Minibinder design against a DUF1877 domain-containing protein

This site, on a DUF1877 domain-containing protein from Oscillospiraceae, mixes aromatic and aliphatic side chains with charged ones, many of them on loops. A binder has to cover the greasy surface while leaving the polar groups with either partners or water. All structures and outcomes below come from computation, and none has been measured in the laboratory.

Target sequence: MSMIGNYLLVDEETINGIKSGKIDISEFLYDTEHSDDEYLDIDKSWHAIHYILCGQTWEGELPYYNAVLGGTEINDEDVGYGPARYLTPSEVKEVYEAIKDITKDEFKSKFDYKELAENDIYPKFDSNDDADYVWSYFAEVQEIFRKASLNGKYMLIYIN

Starting design, a 64-residue minibinder: DAEREARLAEMKARYLRMKPRAVLLKARLRSGKAGEGEEAEIEAEIREFYIAMWKYHAYLDQDQ

Here is the predicted structure of the unmutated complex.
Amino acid sequence: MSMIGNYLLVDEETINGIKSGKIDISEFLYDTEHSDDEYLDIDKSWHAIHYILCGQTWEGELPYYNAVLGGTEINDEDVGYGPARYLTPSEVKEVYEAIKDITKDEFKSKFDYKELAENDIYPKFDSNDDADYVWSYFAEVQEIFRKASLNGKYMLIYIN
Amino acid sequence: DAEREARLAEMKARYLRMKPRAVLLKARLRSGKAGEGEEAEIEAEIREFYIAMWKYHAYLDQDQ
């Protein structure tokens, strides 16, 4: 099975509806259509992105931790690999400001497939050429955080 | 291989040992009885449980 990283931009009303139970989160995530301006699937790249940003396998310092593995659990419902977590607009802005200027060369310089394997990063990469795959998704993470920040959005983050 | 199987068993046992307390802590958060500083500590412990669970699944799925 694959563990897939996801981001979804939402309004405060949606966050409050999910917290109160007025909106079913599984129906919202999986049975509602979301545009590419609101939703990003980063495939299996989430763990490598986390490691490159934080320098640790499962831990990290804010605001970088909030880019992938952070946020506040929205409720107890399991949506794949645990509950969905959310970032407030303030937290979204902090993450964006921290990651917005990371260049392709800077990011890829931290990609070492053997080091990732030694630190048990999911999935196992075969070559440093895989840095291009991970960078392409990180560039999309930069963009979705830019859109959320500019529009004062919350971010839902989940692994499924 | 025996080393991989032993590591998988250890990782699974670790997160499963944490689960009953994580369930109790989530119930305490839902009750609204925890103070502000206590809530932060509870949330940190619940996060440790999910990290342990993610470690297990990530390691298991590498074999796939």

At the start, the binder's second helix lies against target residues including M3, W58, Y81 and Y122, while its first helix forms salt bridges with target E73, D76 and D120. Changes always refer to the binder, and each mutant is built from and compared with the best design so far.

Mutant 1. W54L gives a predicted gain. The binder's tryptophan touches target W58, L69, R85 and I159 and hydrogen-bonds to the backbone of Y81. Leucine keeps only W58 and I159, so a compact hydrophobic side chain may fit here more comfortably than the large indole. The change is carried forward.

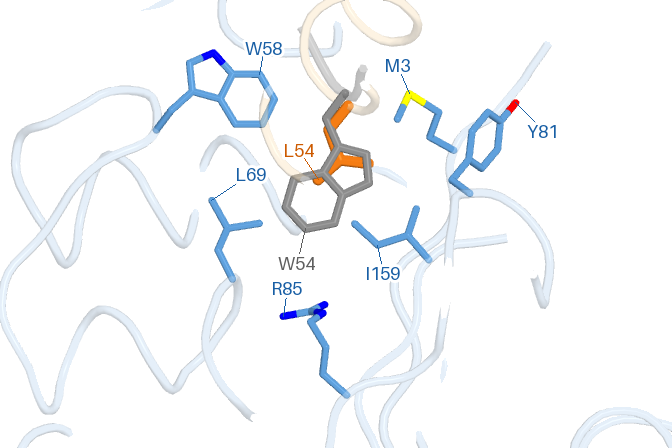
W54L near target W58, Y81 and I159, with the old side chain in gray, the new one in orange and target residues in blue. Dashes in these pictures mark polar contacts in a single prediction; some don't hold up in repeat predictions, and the text doesn't count them.

Mutant 2. With I51V, A58F and Q62E, the design is predicted to bind far worse, and no reliable binding arrangement emerges. Binder A58 sits against target W58 and Y122, where a phenyl ring may not fit. Shortening I51, which also touches target W58, or adding an acid near target D120 could contribute too.

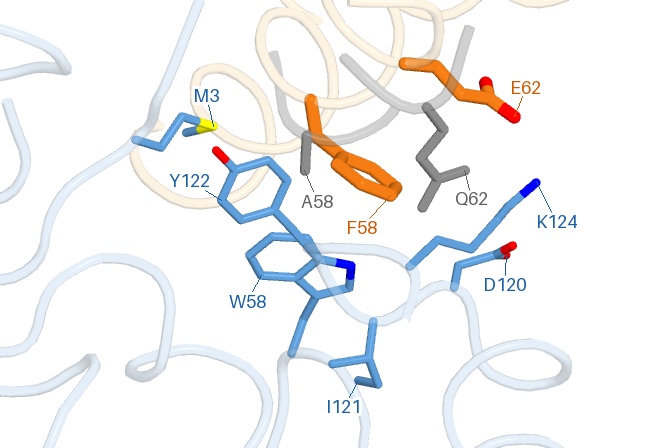
A58F and Q62E near target W58, D120 and Y122.

Mutant 3. The combination I51Y, K55I and A58L is predicted to be very damaging, and the model cannot place the binder with confidence. All three original residues touch target W58. Crowding around that ring is plausible, though no single change can be blamed.

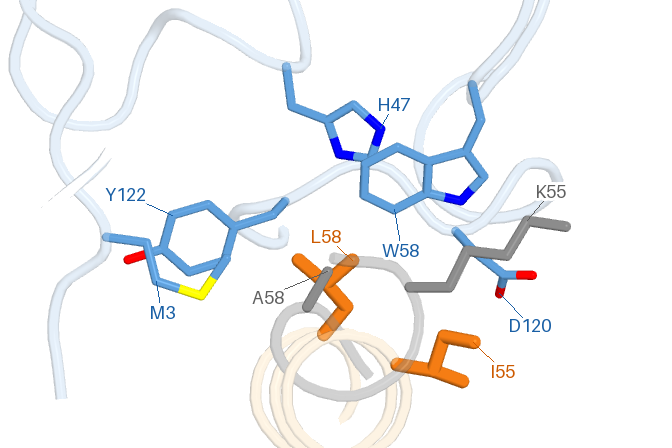
A58L and K55I near target W58 and Y122.

Mutant 4. R30K, Y50Q and D61Y together make the modelled interaction stronger. Binder D61 touches target M1 and Y122 and hydrogen-bonds to the M1 backbone, whereas tyrosine lies against M1, M3 and Y81, a sulfur-rich and aromatic surface that should suit a ring. Binder Q50 keeps target P83 but gives up R85, and K30 lacks the arginine's salt bridge with target D76. The credit cannot be divided, and all three changes are kept.

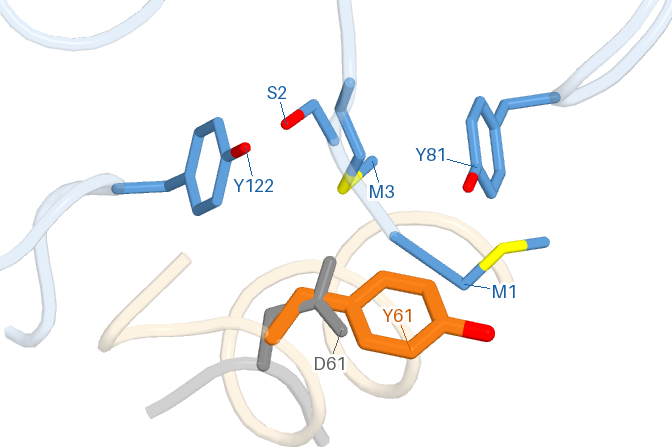
D61Y near target M1, M3, Y81 and Y122.

Mutant 5. L54S causes a large predicted loss and leaves the binder's placement uncertain. In the best design so far, the leucine nestles against target W58, Y81 and I159. Serine is probably too small and polar to cover them, and this change is enough by itself to undermine the modelled complex.

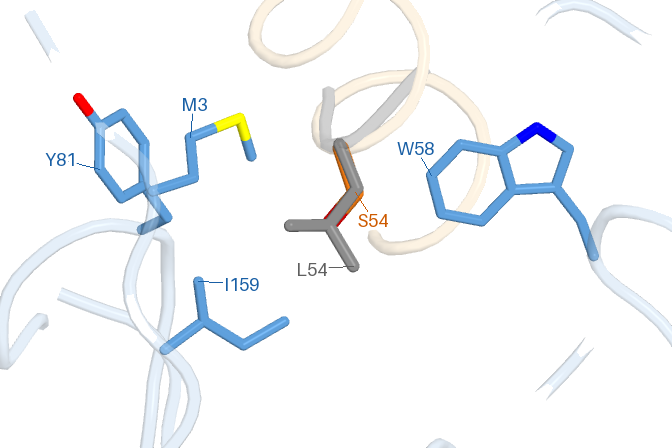
L54S, superimposed on the earlier design's pose, near target W58, Y81 and I159.

Mutant 6. A design carrying Q50M, I51V and L54Q underperforms badly in silico. Binder M50 adds contact with target R85, and V51 still reaches target W58. Glutamine at 54 hydrogen-bonds to the backbone of target Y81 but lets go of I159. A polar amide in this greasy spot is a likely cost, although it is not tested alone.

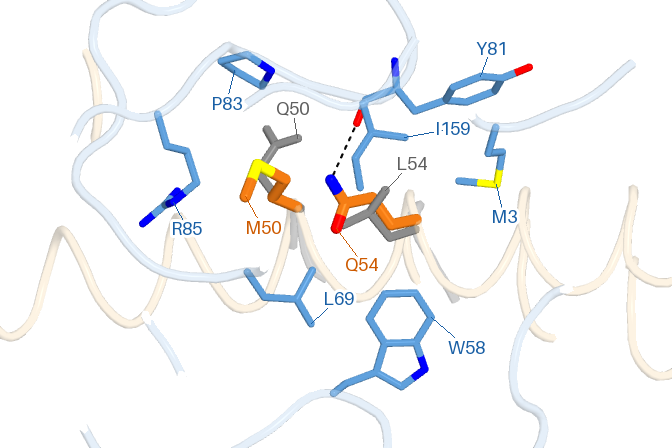
L54Q and Q50M near target W58, Y81, P83 and I159.

Mutant 7. Y59F is predicted to be tolerated, with no clear difference. Either ring rests against target D120, so the hydroxyl appears dispensable. The best design so far keeps its tyrosine.

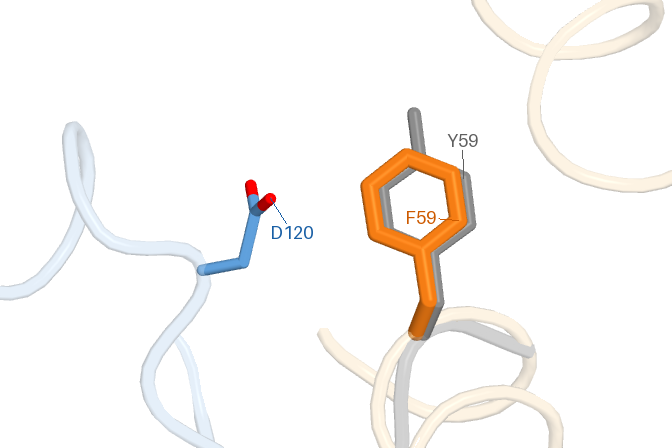
Y59F beside target D120.

Mutant 8. The modelled interaction gets weaker with Y59S. Serine loses the contact with target D120, and new contacts elsewhere do not compensate. Read alongside the phenylalanine mutant, this suggests that the ring is the useful part of binder residue 59.

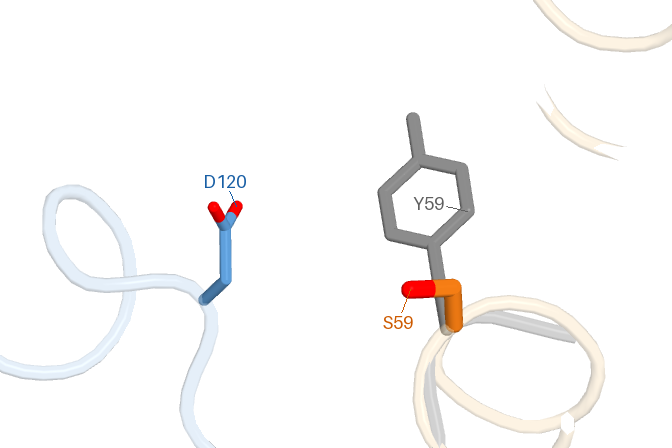
Y59S beside target D120.

Mutant 9. R47D, L54Y and K55Q bring a predicted loss. Aspartate removes the like-charge pairing of binder R47 with target R85, but also its packing there and its hydrogen bond to the backbone of target L69. Binder Q55 still touches target W58, and Y54 adds L69 to the leucine's contacts. As with tryptophan, a wider reach at 54 need not mean a better fit.

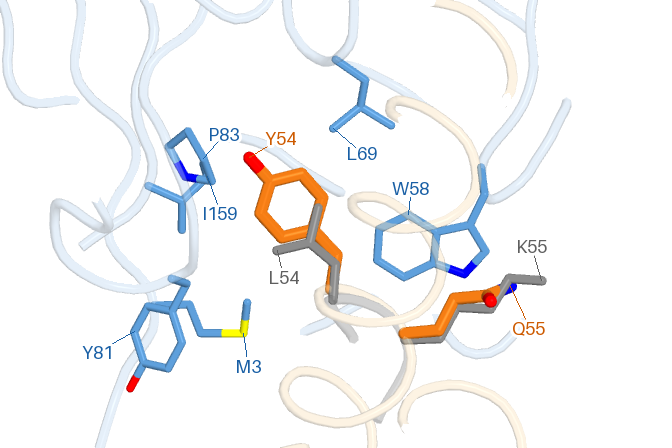
L54Y and K55Q near target W58, L69, Y81 and I159.

Mutant 10. K26Y, E43L and Y61F leave predicted binding about level. Binder Y26 replaces a salt bridge to target E73 with a hydrogen bond and packing, while residue 43 has no lasting target contact in either form. Binder F61 keeps target M1, M3 and Y81 and adds Y122. The exchanges may be neutral or may cancel, and none is kept.

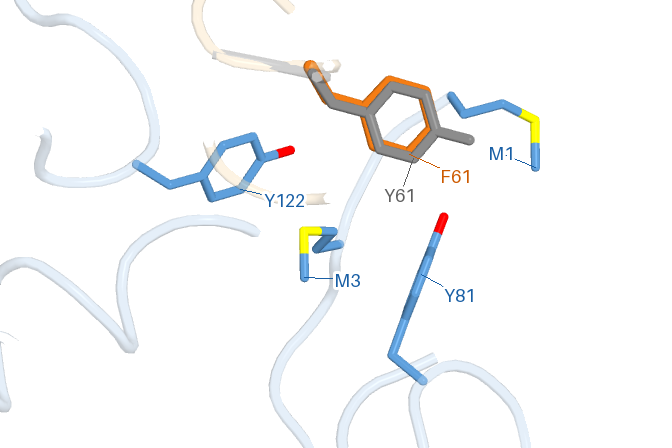
Y61F near target M1, M3, Y81 and Y122.

Mutant 11. After R7A, L54M and Y61H, the design is predicted to bind worse. Alanine removes the salt bridge to target D120, and binder M54 trades target Y81 and I159 for M3 and W46. Binder H61 keeps the tyrosine's partners and adds hydrogen bonds to target Y81 and the M1 backbone, but the set still falls short.

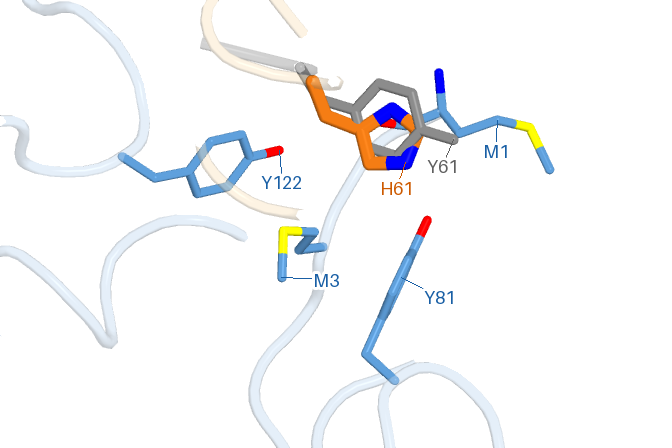
Y61H near target M1, M3 and Y81.

Mutant 12. I46F, M53V and D63K make the modelled interaction much weaker. The original residues only graze the target, and F46 actually gains packing on target E73. Binder Q64 loses backbone hydrogen bonds to target S2 and K44, but the contacts do not readily explain so large a drop.

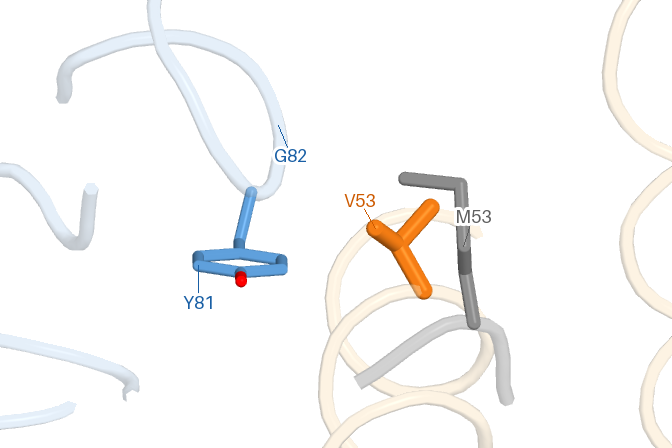
M53V near target Y81 and G82.

Mutant 13. For R47L, A58F and Y61E, the result is a large predicted loss, with no dependable model of the complex. Leucine cannot make the arginine's side-chain hydrogen bond to the backbone of target L69, and glutamate puts a charge where a ring covers target M1, M3 and Y81. Binder residue 58 is also enlarged again, so there are several possible causes.

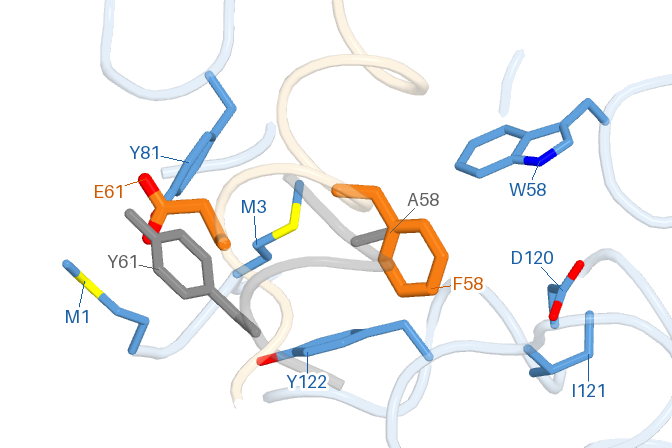
A58F and Y61E near target M3, W58, Y81 and Y122.

Mutant 14. R47F, K55W and Y61W are predicted to be highly damaging as a set. Binder F47 turns to target Y65, abandoning L69 and R85. W55 stays on target W58, and W61 adds target Y122 and a hydrogen bond to Y81. However, binder L54 loses target I159 and Q50 loses P83, suggesting that the added bulk unseats the helix.

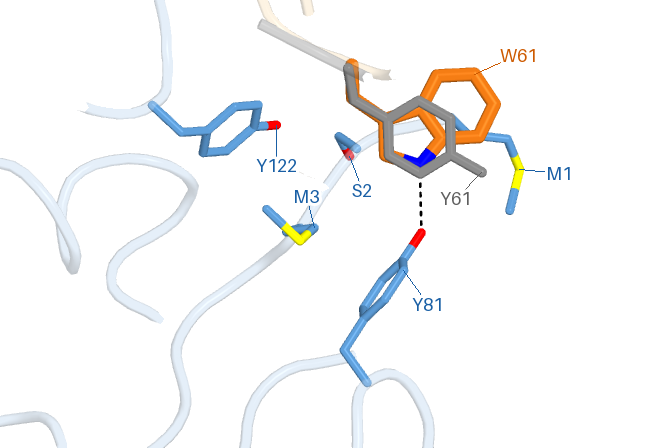
Y61W near target M1, M3, Y81 and Y122.

Mutant 15. With K26H, E43K and Y59F, the design outperforms the best design so far in silico. In place of lysine's salt bridge, binder H26 hydrogen-bonds to target E73 and packs against both E73 and D76. K43 makes no steady contact, though its charge may suit this acidic target. F59 stays on target D120, and binder M53 regains target Y81. Y59F alone is neutral, which points toward the other changes without separating them. All three are carried forward.

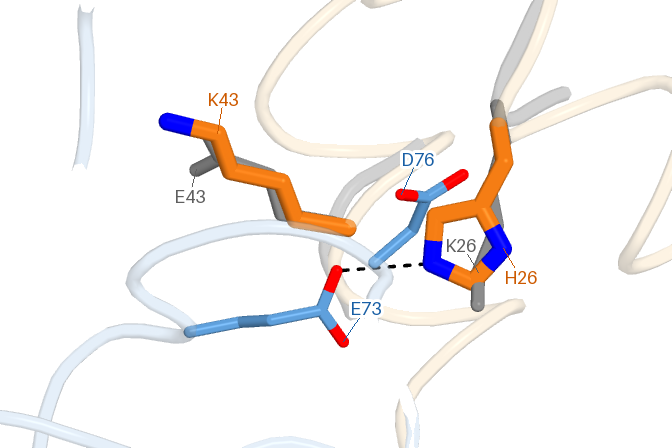
K26H and E43K with target E73 and D76.

Mutant 16. Predicted binding falls sharply with R7I, H26N and K55L. Binder N26 keeps the hydrogen bond to target E73 but not the packing on it, and L55 still touches target W58. Isoleucine removes the salt bridge to target D120, while binder F59 also slips off D120 and K30 loses a salt bridge it has formed with target D76. A weaker hold on these acidic residues may explain the drop.

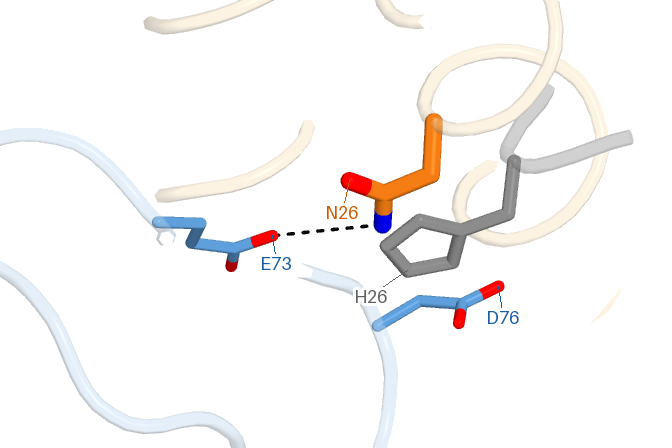
H26N near target E73 and D76.

Mutant 17. On its own, Y61F makes little predicted difference and is not kept. Both rings cover target M1, M3, Y81 and Y122, so the hydroxyl seems to add little.

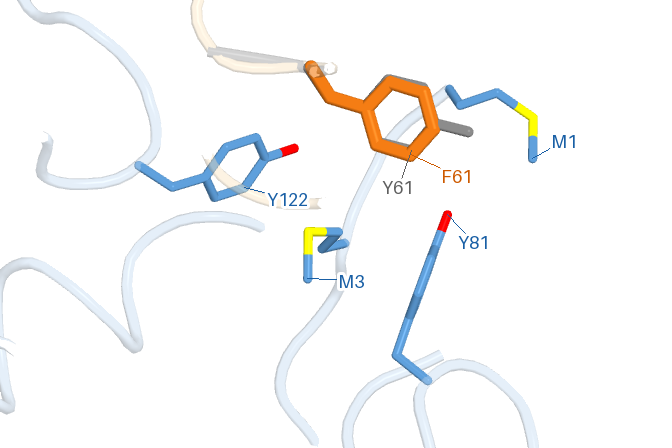
Y61F against target M1, M3, Y81 and Y122.

The best design overall is mutant 15, which carries K26H, R30K, E43K, Y50Q, W54L, Y59F and D61Y. It is predicted to bind far better than the starting design, and its interface is modelled with confidence.

Final sequence: DAEREARLAEMKARYLRMKPRAVLLHARLKSGKAGEGEEAEIKAEIREFQIAMLKYHAFLYQDQ

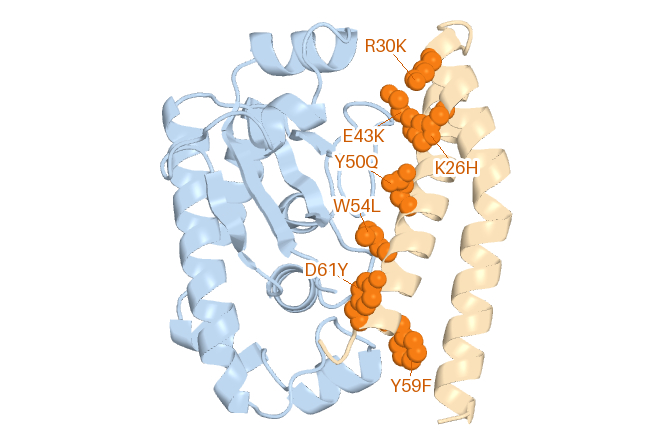
The final complex, with the target in pale blue, the binder in pale orange and side chains that differ from the start as orange spheres.

The predictions favor a binder whose second helix fits closely around target W58. The clearest preference is for leucine at binder position 54, against target W58 and I159: tryptophan does less well and serine far less well. Binder I51, K55 and A58 complete this patch. Every mutant that enlarges A58 lacks a reliable modelled complex, although each also carries other changes. Tyrosine and phenylalanine serve about equally at binder position 61, over target M1, M3, Y81 and Y122, and at 59, against target D120.

Around this core, the predictions favor basic or hydrogen-bonding side chains: binder R7 at target D120, H26 and K30 at target E73 and D76, and R47 at the backbone of target L69. The evidence for these comes from combined changes and is less certain. The things to avoid are a small or polar residue at 54, loss of the ring at 59 and, more tentatively, added bulk around target W58 or replacement of binder R7 or R47.